# A nanobody against a cyanobacterial endonuclease domain, swap by swap

A tryptophan on a beta strand was the landmark of this site, with leucines, isoleucines and other nonpolar side chains gathered around it. It belonged to the target, a putative restriction endonuclease domain-containing protein from Cyanobacteriota. The binder was a 112-residue nanobody, numbered here sequentially rather than by an antibody scheme.

Target sequence: MVVTVNNSLTLREFLQLPETKPRKEFIDGQIIPKPMPQGKHSTIQGDLVPAINASLKPQRIARAYPELRCTFGSRSLVPDVSVFLWENIPRDADGKVLNNFAIAPDWLIEILSPDQNQTKSVISYQLSVISYQLSDVSFKLKLF

Starting nanobody: EVQLVESGGGLVQAGGSLRLSCVASGIILSNSINAWYRQPPGNERDWVATIFVSKTYEADSVKGRFTVSRDNAKNTLYLQMNSLEPEDTATYYCWDLLNNIWGQGTLVTVSS

Computed backbone of the complex, before any changes:
Amino acid sequence: MVVTVNNSLTLREFLQLPETKPRKEFIDGQIIPKPMPQGKHSTIQGDLVPAINASLKPQRIARAYPELRCTFGSRSLVPDVSVFLWENIPRDADGKVLNNFAIAPDWLIEILSPDQNQTKSVISYQLSVISYQLSDVSFKLKLF
Amino acid sequence: EVQLVESGGGLVQAGGSLRLSCVASGIILSNSINAWYRQPPGNERDWVATIFVSKTYEADSVKGRFTVSRDNAKNTLYLQMNSLEPEDTATYYCWDLLNNIWGQGTLVTVSS
Repeated sequence: MVVTVNNSLTLREFLQLPETKPRKEFIDGQIIPKPMPQGKHSTIQGDLVPAINASLKPQRIARAYPELRCTFGSRSLVPDVSVFLWENIPRDADGKVLNNFAIAPDWLIEILSPDQNQTKSVISYQLSVISYQLSDVSFKLKLF
Repeated sequence: EVQLVESGGGLVQAGGSLRLSCVASGIILSNSINAWYRQPPGNERDWVATIFVSKTYEADSVKGRFTVSRDNAKNTLYLQMNSLEPEDTATYYCWDLLNNIWGQGTLVTVSS
């Protein structure tokens, strides 16, 4: 049976759409809206990014980014936190970070509430994905 | 209970070797970024080495002499220290970033 694709877009078509609030992701031909972040989610995200950067950035090991669109393969994701090895950060000829990241993150962190349903596809890459839980909120880091 | 427990410290002559171990319980080390730090007597805590995913990083002062590794089956972080110098004398600490937890430390003393 052929599944109707009347709600399917190409990645190119998706990327031409304006960004929205909440942000939207593109996974396997489907647009998936992210939930709006709330206090616990934002607190964890806001604490985690600087903690990773304080450990890794001074030694030029890696850098963490909050809410950065990462487009790779047939997907465009906006992880709560993405981490890139220093050598993988896209830069211009002057060494400045590019605005568009067309590369998979080396480490991807998704912060999940206890009530969220896990409906996203797991991205298959050689990456560590970690999830952990604080009180009423759980985190999921996706292994690629 | 969440714990990191270091072991393997002791007194060693300059030029000698030691292997430090850090056994984790209540957390999974491979889900996080793990590091070794050291605090020389009367000084601040300094970064020594980090393991992230499958890559390792060592401070310039120990590069080529110290090697960080992790045994995921044993949930244990290691620091192999070779060609030890008196300047390596310090209390060595294991750290897990994701849970922000430190071990109690293990003392390494390198004699001339």

All structures and changes in binding came from computation, not measurement.

In the starting model, the binder's Phe52, in CDR2, lay against target Leu56, Ala62, Val83, Leu85 and that tryptophan, Trp107. From CDR1, Ile33 also met target Leu56 and Trp107, while in CDR3, Leu97 and Leu98 reached target Ile52 and Tyr132, respectively. Each variant carried two swaps in the binder and was compared with the running best, initially this design.

## Asparagine 31 to aspartate, leucine 98 to phenylalanine

Modeling suggested that, with these swaps, the binder lost affinity for the target. Binder residue 31 moved from target Ile130 to Leu143, and residue 98 left target Tyr132 for Trp107 and Ile109. A carboxylate is costly to strip of water beside nonpolar groups, which may explain the loss, although the bulkier ring could have contributed. The starting design remained the running best.

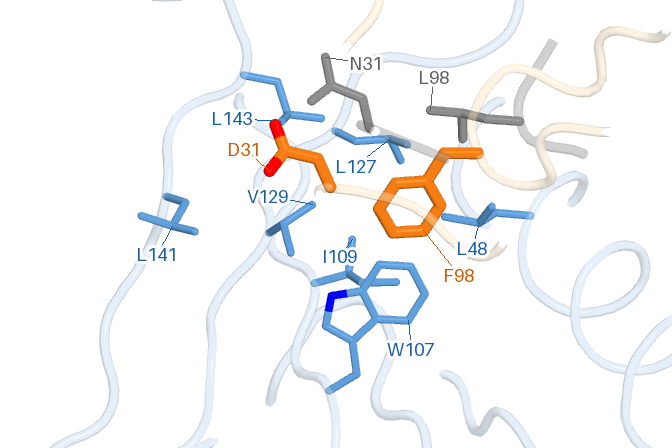
Leucine 98 to phenylalanine and asparagine 31 to aspartate, with old side chains gray, new ones orange, and target residues including Trp107, Ile109 and Leu143 blue. Each close-up shows one of several predicted models, with close polar atoms joined by dashes; a bond that most other predictions lack is treated as absent in the text.

## Isoleucine 33 to valine, valine 53 to lysine

Predicted affinity for this pair was classed as improved. The binder's smaller Val33 still reached target Leu56 and Trp107. Its Val53 had lacked a steady partner, whereas Lys53 hydrogen-bonded to target Ser128 and the backbone of Asp106. Those new bonds seemed the likelier source of the gain, though neither swap was tested alone. Both were carried forward.

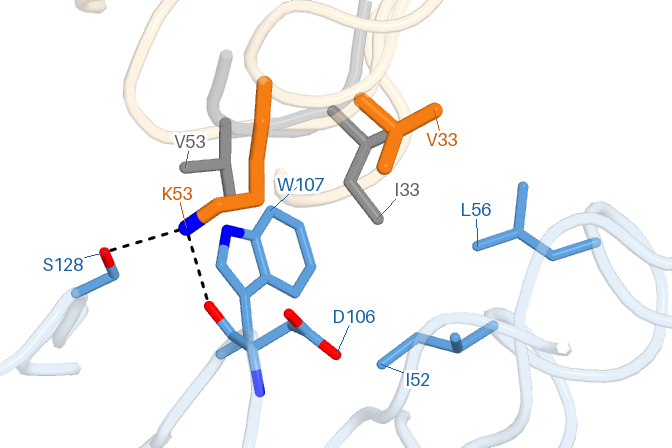
Isoleucine 33 to valine and valine 53 to lysine, with target Leu56, Asp106, Trp107 and Ser128.

## Valine 33 to tyrosine, asparagine 100 to tyrosine

This variant's affinity was estimated to be far lower than that of the running best. Binder Val33 had nestled against target Leu56 and Trp107, while Asn100 had only grazed target Lys142. The variant could not be placed reliably, so crowding by a large ring at position 33 was only a plausible guess. Neither swap was kept.

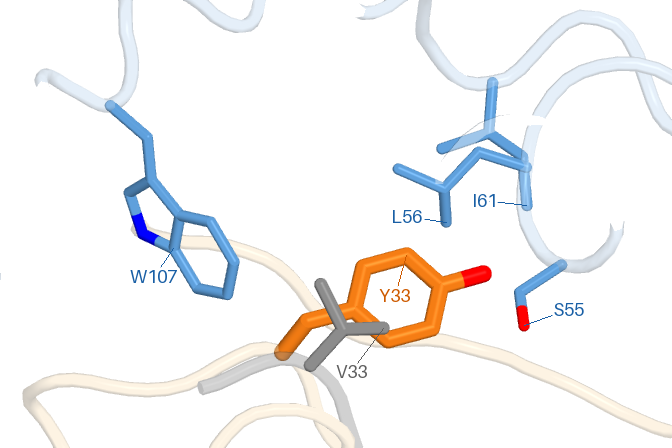
Valine 33 to tyrosine, with target Ser55, Leu56, Ile61 and Trp107.

## Tyrosine 57 to arginine, asparagine 99 to alanine

This variant probably bound more strongly, according to the prediction. Binder Tyr57 had rested on target Ile61; Arg57 kept that contact, lay along Gln59 and hydrogen-bonded to the backbones of Gln59 and Arg60. Arginine suits such a loop, offering a nonpolar stem and a tip that donates hydrogen bonds to carbonyls. Binder Asn99 had brushed target Lys142, and Ala99 found no lasting partner.

The binder also shifted, so that its Phe52 picked up contact with target Leu56 as its Leu97 lost it, further blurring the credit. This variant became the running best.

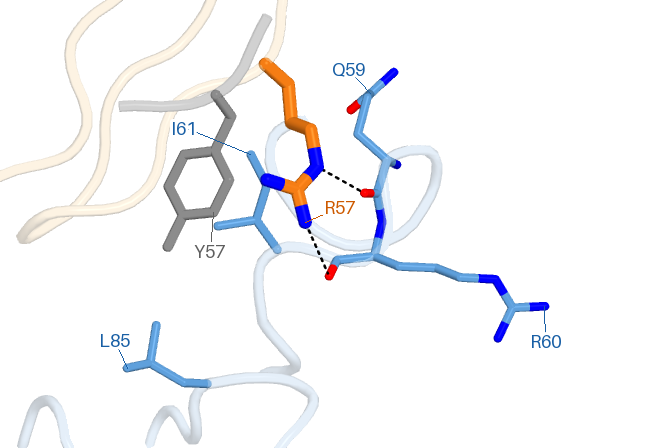
Tyrosine 57 to arginine, with target Gln59, Arg60, Ile61 and Leu85.

## Valine 33 to arginine, phenylalanine 52 to valine

Modeling suggested that these swaps cost the binder much of its affinity. Its Phe52 had spanned target Leu56, Ile61, Ala62, Val83, Leu85 and Trp107, with Val33 sharing that patch. No trustworthy arrangement emerged for the variant. Removing the ring while introducing a charge presumably suited this oily surface poorly, and both swaps were dropped.

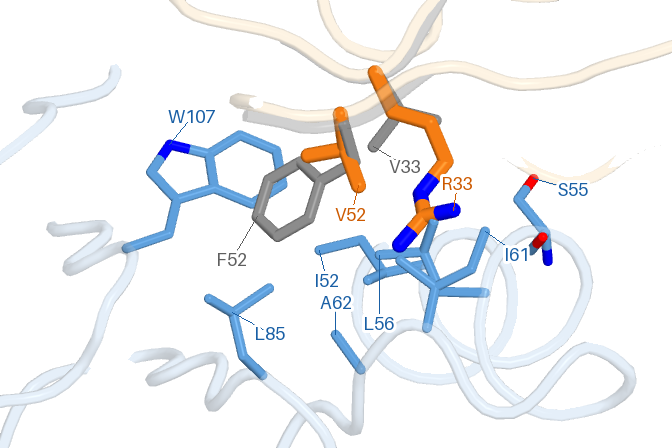
Phenylalanine 52 to valine and valine 33 to arginine, laid onto the earlier design's pose, with target Leu56, Ile61, Leu85 and Trp107.

## Serine 32 to methionine, threonine 50 to phenylalanine

Computed affinity here was classed as severely compromised. Binder Ser32 had skimmed target Trp107, whereas Met32 pressed against Trp107 and Ile130. Binder Thr50 had met target Ile61, and Phe50 added Ser55 and Leu56. The added contacts did not explain the loss, though the larger side chains may have fitted only with strain. The running best stood.

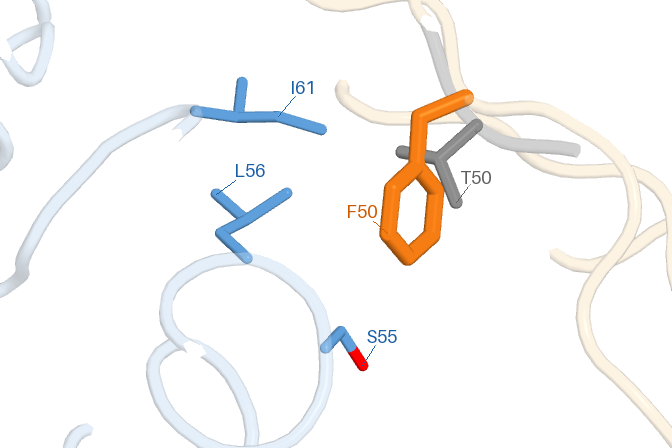
Threonine 50 to phenylalanine, with target Ser55, Leu56 and Ile61.

## Asparagine 31 to aspartate, leucine 97 to asparagine

The estimated affinity of this variant fell far below that of the running best. There, binder Asn31 lay against target Ile130 and Leu143, and Leu97 against target Ile52. The variant's placement was too uncertain to interpret, but both swaps increased polarity opposite nonpolar partners, a likely penalty. They were discarded.

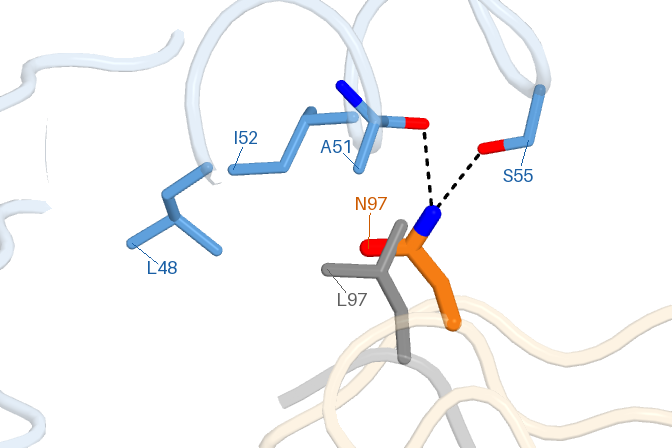
Leucine 97 to asparagine, with target Leu48, Ala51, Ile52 and Ser55.

## Lysine 53 to glutamate, leucine 98 to isoleucine

This variant was predicted to bind less strongly. Binder Lys53 had leaned on target Asp106 and bonded to its backbone; Glu53 made only glancing contact with Asp106, Trp107 and Ser128. A glutamate side chain cannot donate that bond and might be repelled by the aspartate. Binder residue 98, another possible contributor, kept target Trp107 but traded Ile130 and Leu141 for Tyr132. Neither swap went forward.

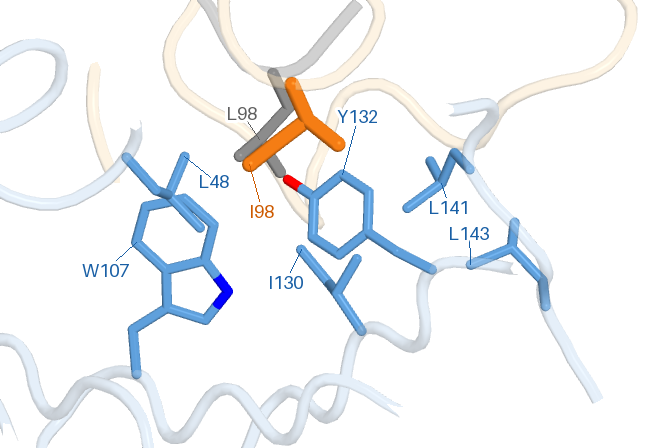
Leucine 98 to isoleucine, with target Trp107, Ile130, Tyr132 and Leu141.

## Lysine 55 to leucine, leucine 97 to asparagine

Modeling indicated that, upon these swaps, affinity dropped sharply. Binder Lys55 had lain across target Ile61 and Leu85 and formed a salt bridge with Glu87. No dependable complex was obtained, and the variant was set aside. Both variants bearing Asn97 had now fared badly, suggesting, without isolating the effect, that target Ile52 needed a nonpolar partner.

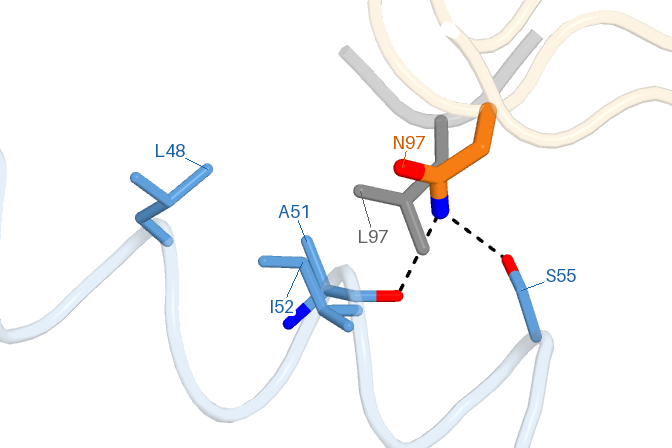
Leucine 97 to asparagine, beside target Leu48, Ala51, Ile52 and Ser55.

## Valine 33 to methionine, tryptophan 95 to asparagine

The prediction classed affinity as heavily compromised. Binder Met33 touched target Leu56 and Trp107, just as valine had. Binder Trp95 had only brushed target Ser55, and Asn95 made no stable contact. These small differences did not account for so large a loss; perhaps methionine crowded the site, or the tryptophan had supported the binder's own loops. The running best was unchanged.

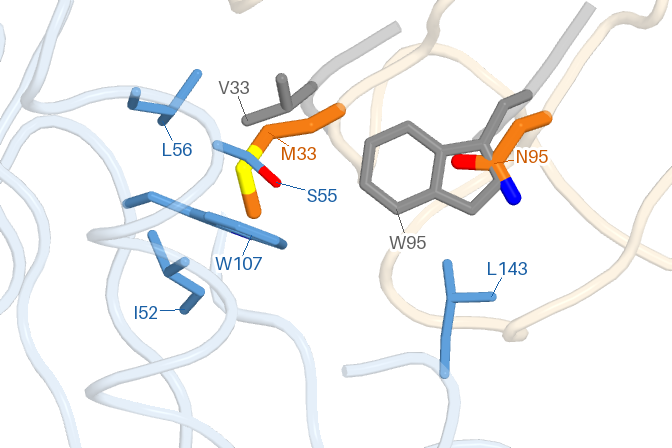
Valine 33 to methionine and tryptophan 95 to asparagine, with target Ser55, Leu56 and Trp107.

## Threonine 50 to phenylalanine, lysine 55 to glutamate

Affinity was estimated to be much lower than the running best's. Both original binder residues had touched target Ile61, but the variant yielded no credible binding geometry. Glu55 would have replaced a salt bridge to target Glu87 with like charges, and Phe50 had already appeared in another large loss. Either could have been responsible, and both were rejected.

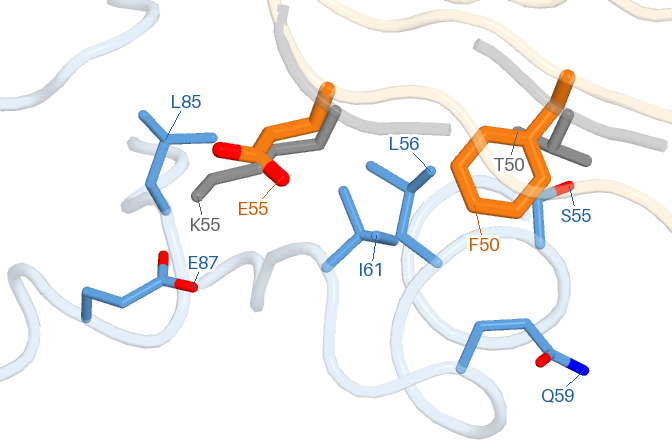
Lysine 55 to glutamate and threonine 50 to phenylalanine, with target Leu56, Ile61, Leu85 and Glu87.

## Phenylalanine 52 to leucine, leucine 98 to methionine

This variant was expected to bind far less strongly. Of the broad patch under the binder's Phe52, Leu52 reached only target Leu85 and Trp107. Binder Met98 kept target Trp107 but exchanged Ile130 and Leu141 for Phe139, and binder Lys53 stopped leaning on target Asp106. Leucine apparently could not cover what the flat ring had, though Met98 may have shared the blame. The pair was not retained.

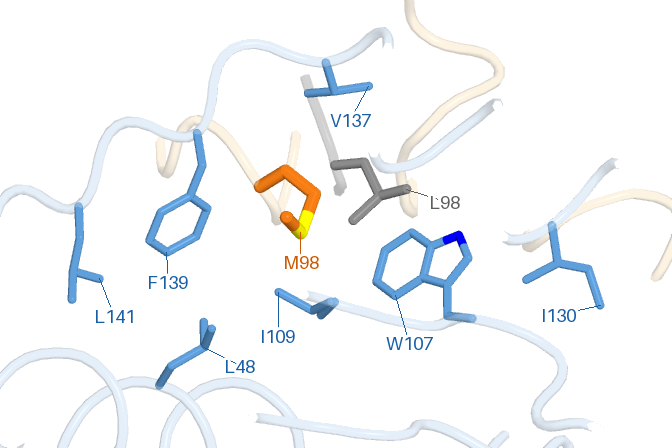
Leucine 98 to methionine, with target Trp107, Ile130, Phe139 and Leu141.

## Asparagine 31 to aspartate, phenylalanine 52 to leucine

Modeling suggested a large loss of affinity from this combination. Binder Leu52 held only target Trp107, and Asp31 gave up target Ile130 and Leu143 for faint contact with Trp107 and Leu141.

The binder shifted, breaking the links from its Lys53 to target Asp106 and from its Lys55 to target Glu87. Its Arg57 took over that salt bridge, and its Trp47 and Leu97 gained target Ile61 and Leu56, respectively. Those gains seemingly fell short, consistent with Phe52 acting as an anchor. The running best stayed.

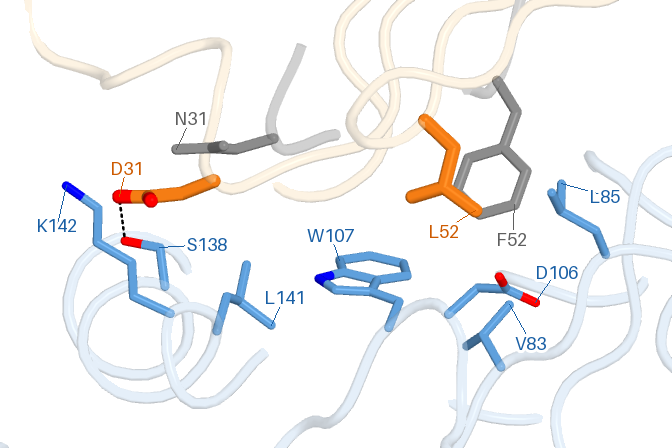
Phenylalanine 52 to leucine and asparagine 31 to aspartate, with target Val83, Leu85, Trp107 and Leu141.

## Serine 32 to glycine, valine 33 to leucine

Modeled affinity was rated as compromised. Binder Gly32, like serine, scarcely met target Trp107, while Leu33 added target Ser55 to Leu56 and Trp107. The contacts offered no clear cause. Glycine may have loosened the loop, or leucine may have fitted less well than compact valine. Both swaps were left behind.

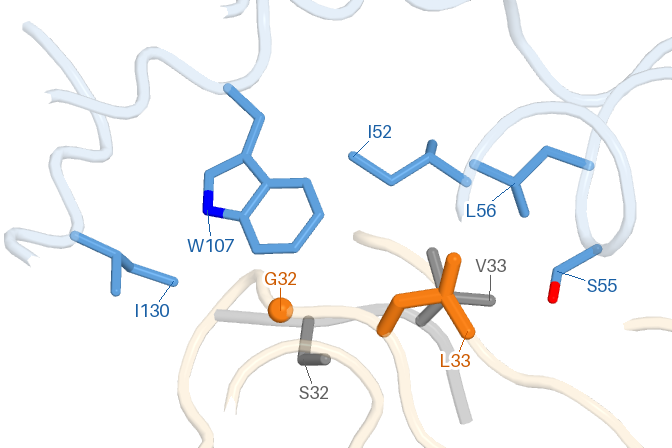
Valine 33 to leucine and serine 32 to glycine, with target Ser55, Leu56 and Trp107.

## Lysine 53 to valine, lysine 55 to leucine

This variant's estimated affinity was lower than that of the running best. Binder Val53 lost the backbone hydrogen bond and hardly reached target Asp106. Binder Leu55 preserved contact with target Ile61 and Leu85 but not the salt bridge to Glu87, and binder Leu98 slipped off target Ile130. Losing polar links without compensation was a plausible cause, and the variant was dropped.

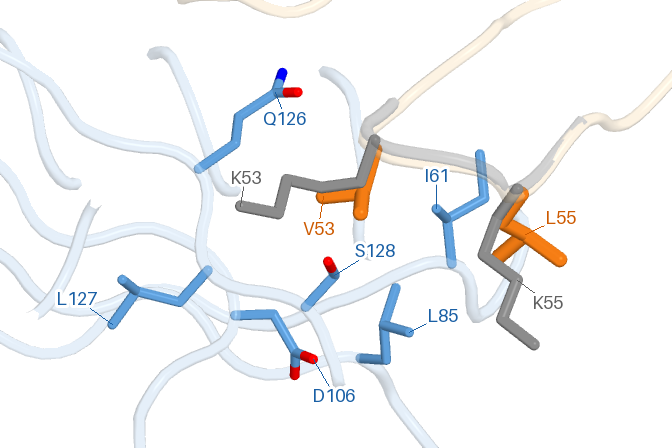
Lysine 55 to leucine and lysine 53 to valine, with the old binder laid onto the new pose, near target Ile61, Leu85, Asp106 and Ser128.

## Asparagine 31 to leucine, lysine 55 to leucine

By the prediction, this variant probably bound more strongly. Binder Leu31 kept target Ile130 and traded Leu143 for Tyr132 and Leu141, matching a nonpolar side chain to a largely nonpolar surface. Nearby, binder Ile27 gained target Leu134, and binder Ile28 settled against target Tyr132 with a backbone hydrogen bond.

As before, binder Leu55 held target Ile61 and Leu85 without the salt bridge, and binder Leu98 lost target Ile130. Because the previous variant shared Leu55, the difference between them pointed to gaining Leu31, keeping Lys53, or both. Both swaps were carried forward.

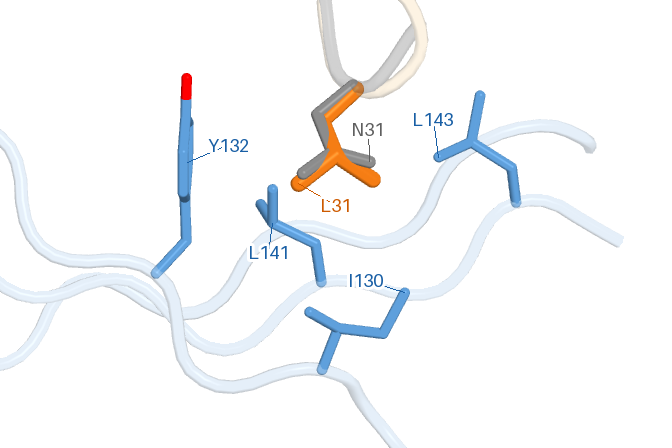
Asparagine 31 to leucine, with the old binder laid onto the new pose, near target Ile130, Tyr132, Leu141 and Leu143.

## What this target wanted from a binder

That last variant was the best overall, with a confidently modeled interface and predicted binding far better than at the start. It had acquired Leu31, Val33, Lys53, Leu55, Arg57 and Ala99.

Final nanobody: EVQLVESGGGLVQAGGSLRLSCVASGIILSLSVNAWYRQPPGNERDWVATIFKSLTREADSVKGRFTVSRDNAKNTLYLQMNSLEPEDTATYYCWDLLANIWGQGTLVTVSS

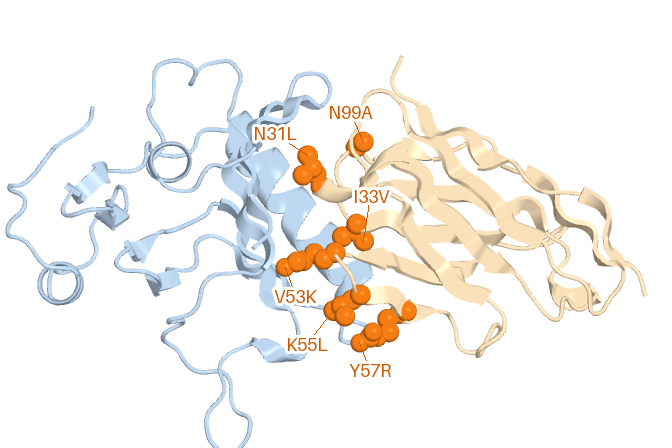
The whole final complex, with the target pale blue, the binder pale orange and side chains that differ from the start as orange spheres.

The predictions favored a closely fitted nonpolar center: phenylalanine at binder position 52 and a compact valine at 33, both against target Leu56 and Trp107. Around it they favored leucines, with binder position 97 on target Ile52, 98 on target Leu48, Trp107, Tyr132 and Phe139, and 31 on target Ile130, Tyr132 and Leu141.

At the edges, they favored long hydrogen-bond donors. In the final model, binder Lys53 bonded to the backbones of target Asp106 and Phe144 and formed a salt bridge with Asp106, while binder Arg57 bonded to the backbone of target Gln59. Either lysine or leucine at binder position 55 covered target Ile61 and Leu85, so the salt bridge there appeared dispensable.

Because swaps came in pairs, the warnings remained inferences. The predictions disfavored binders that shrank residue 52, put bulky side chains at 33 or 50, replaced Trp95 or Leu97 with asparagine, or carried a negative charge at 31, 53 or 55.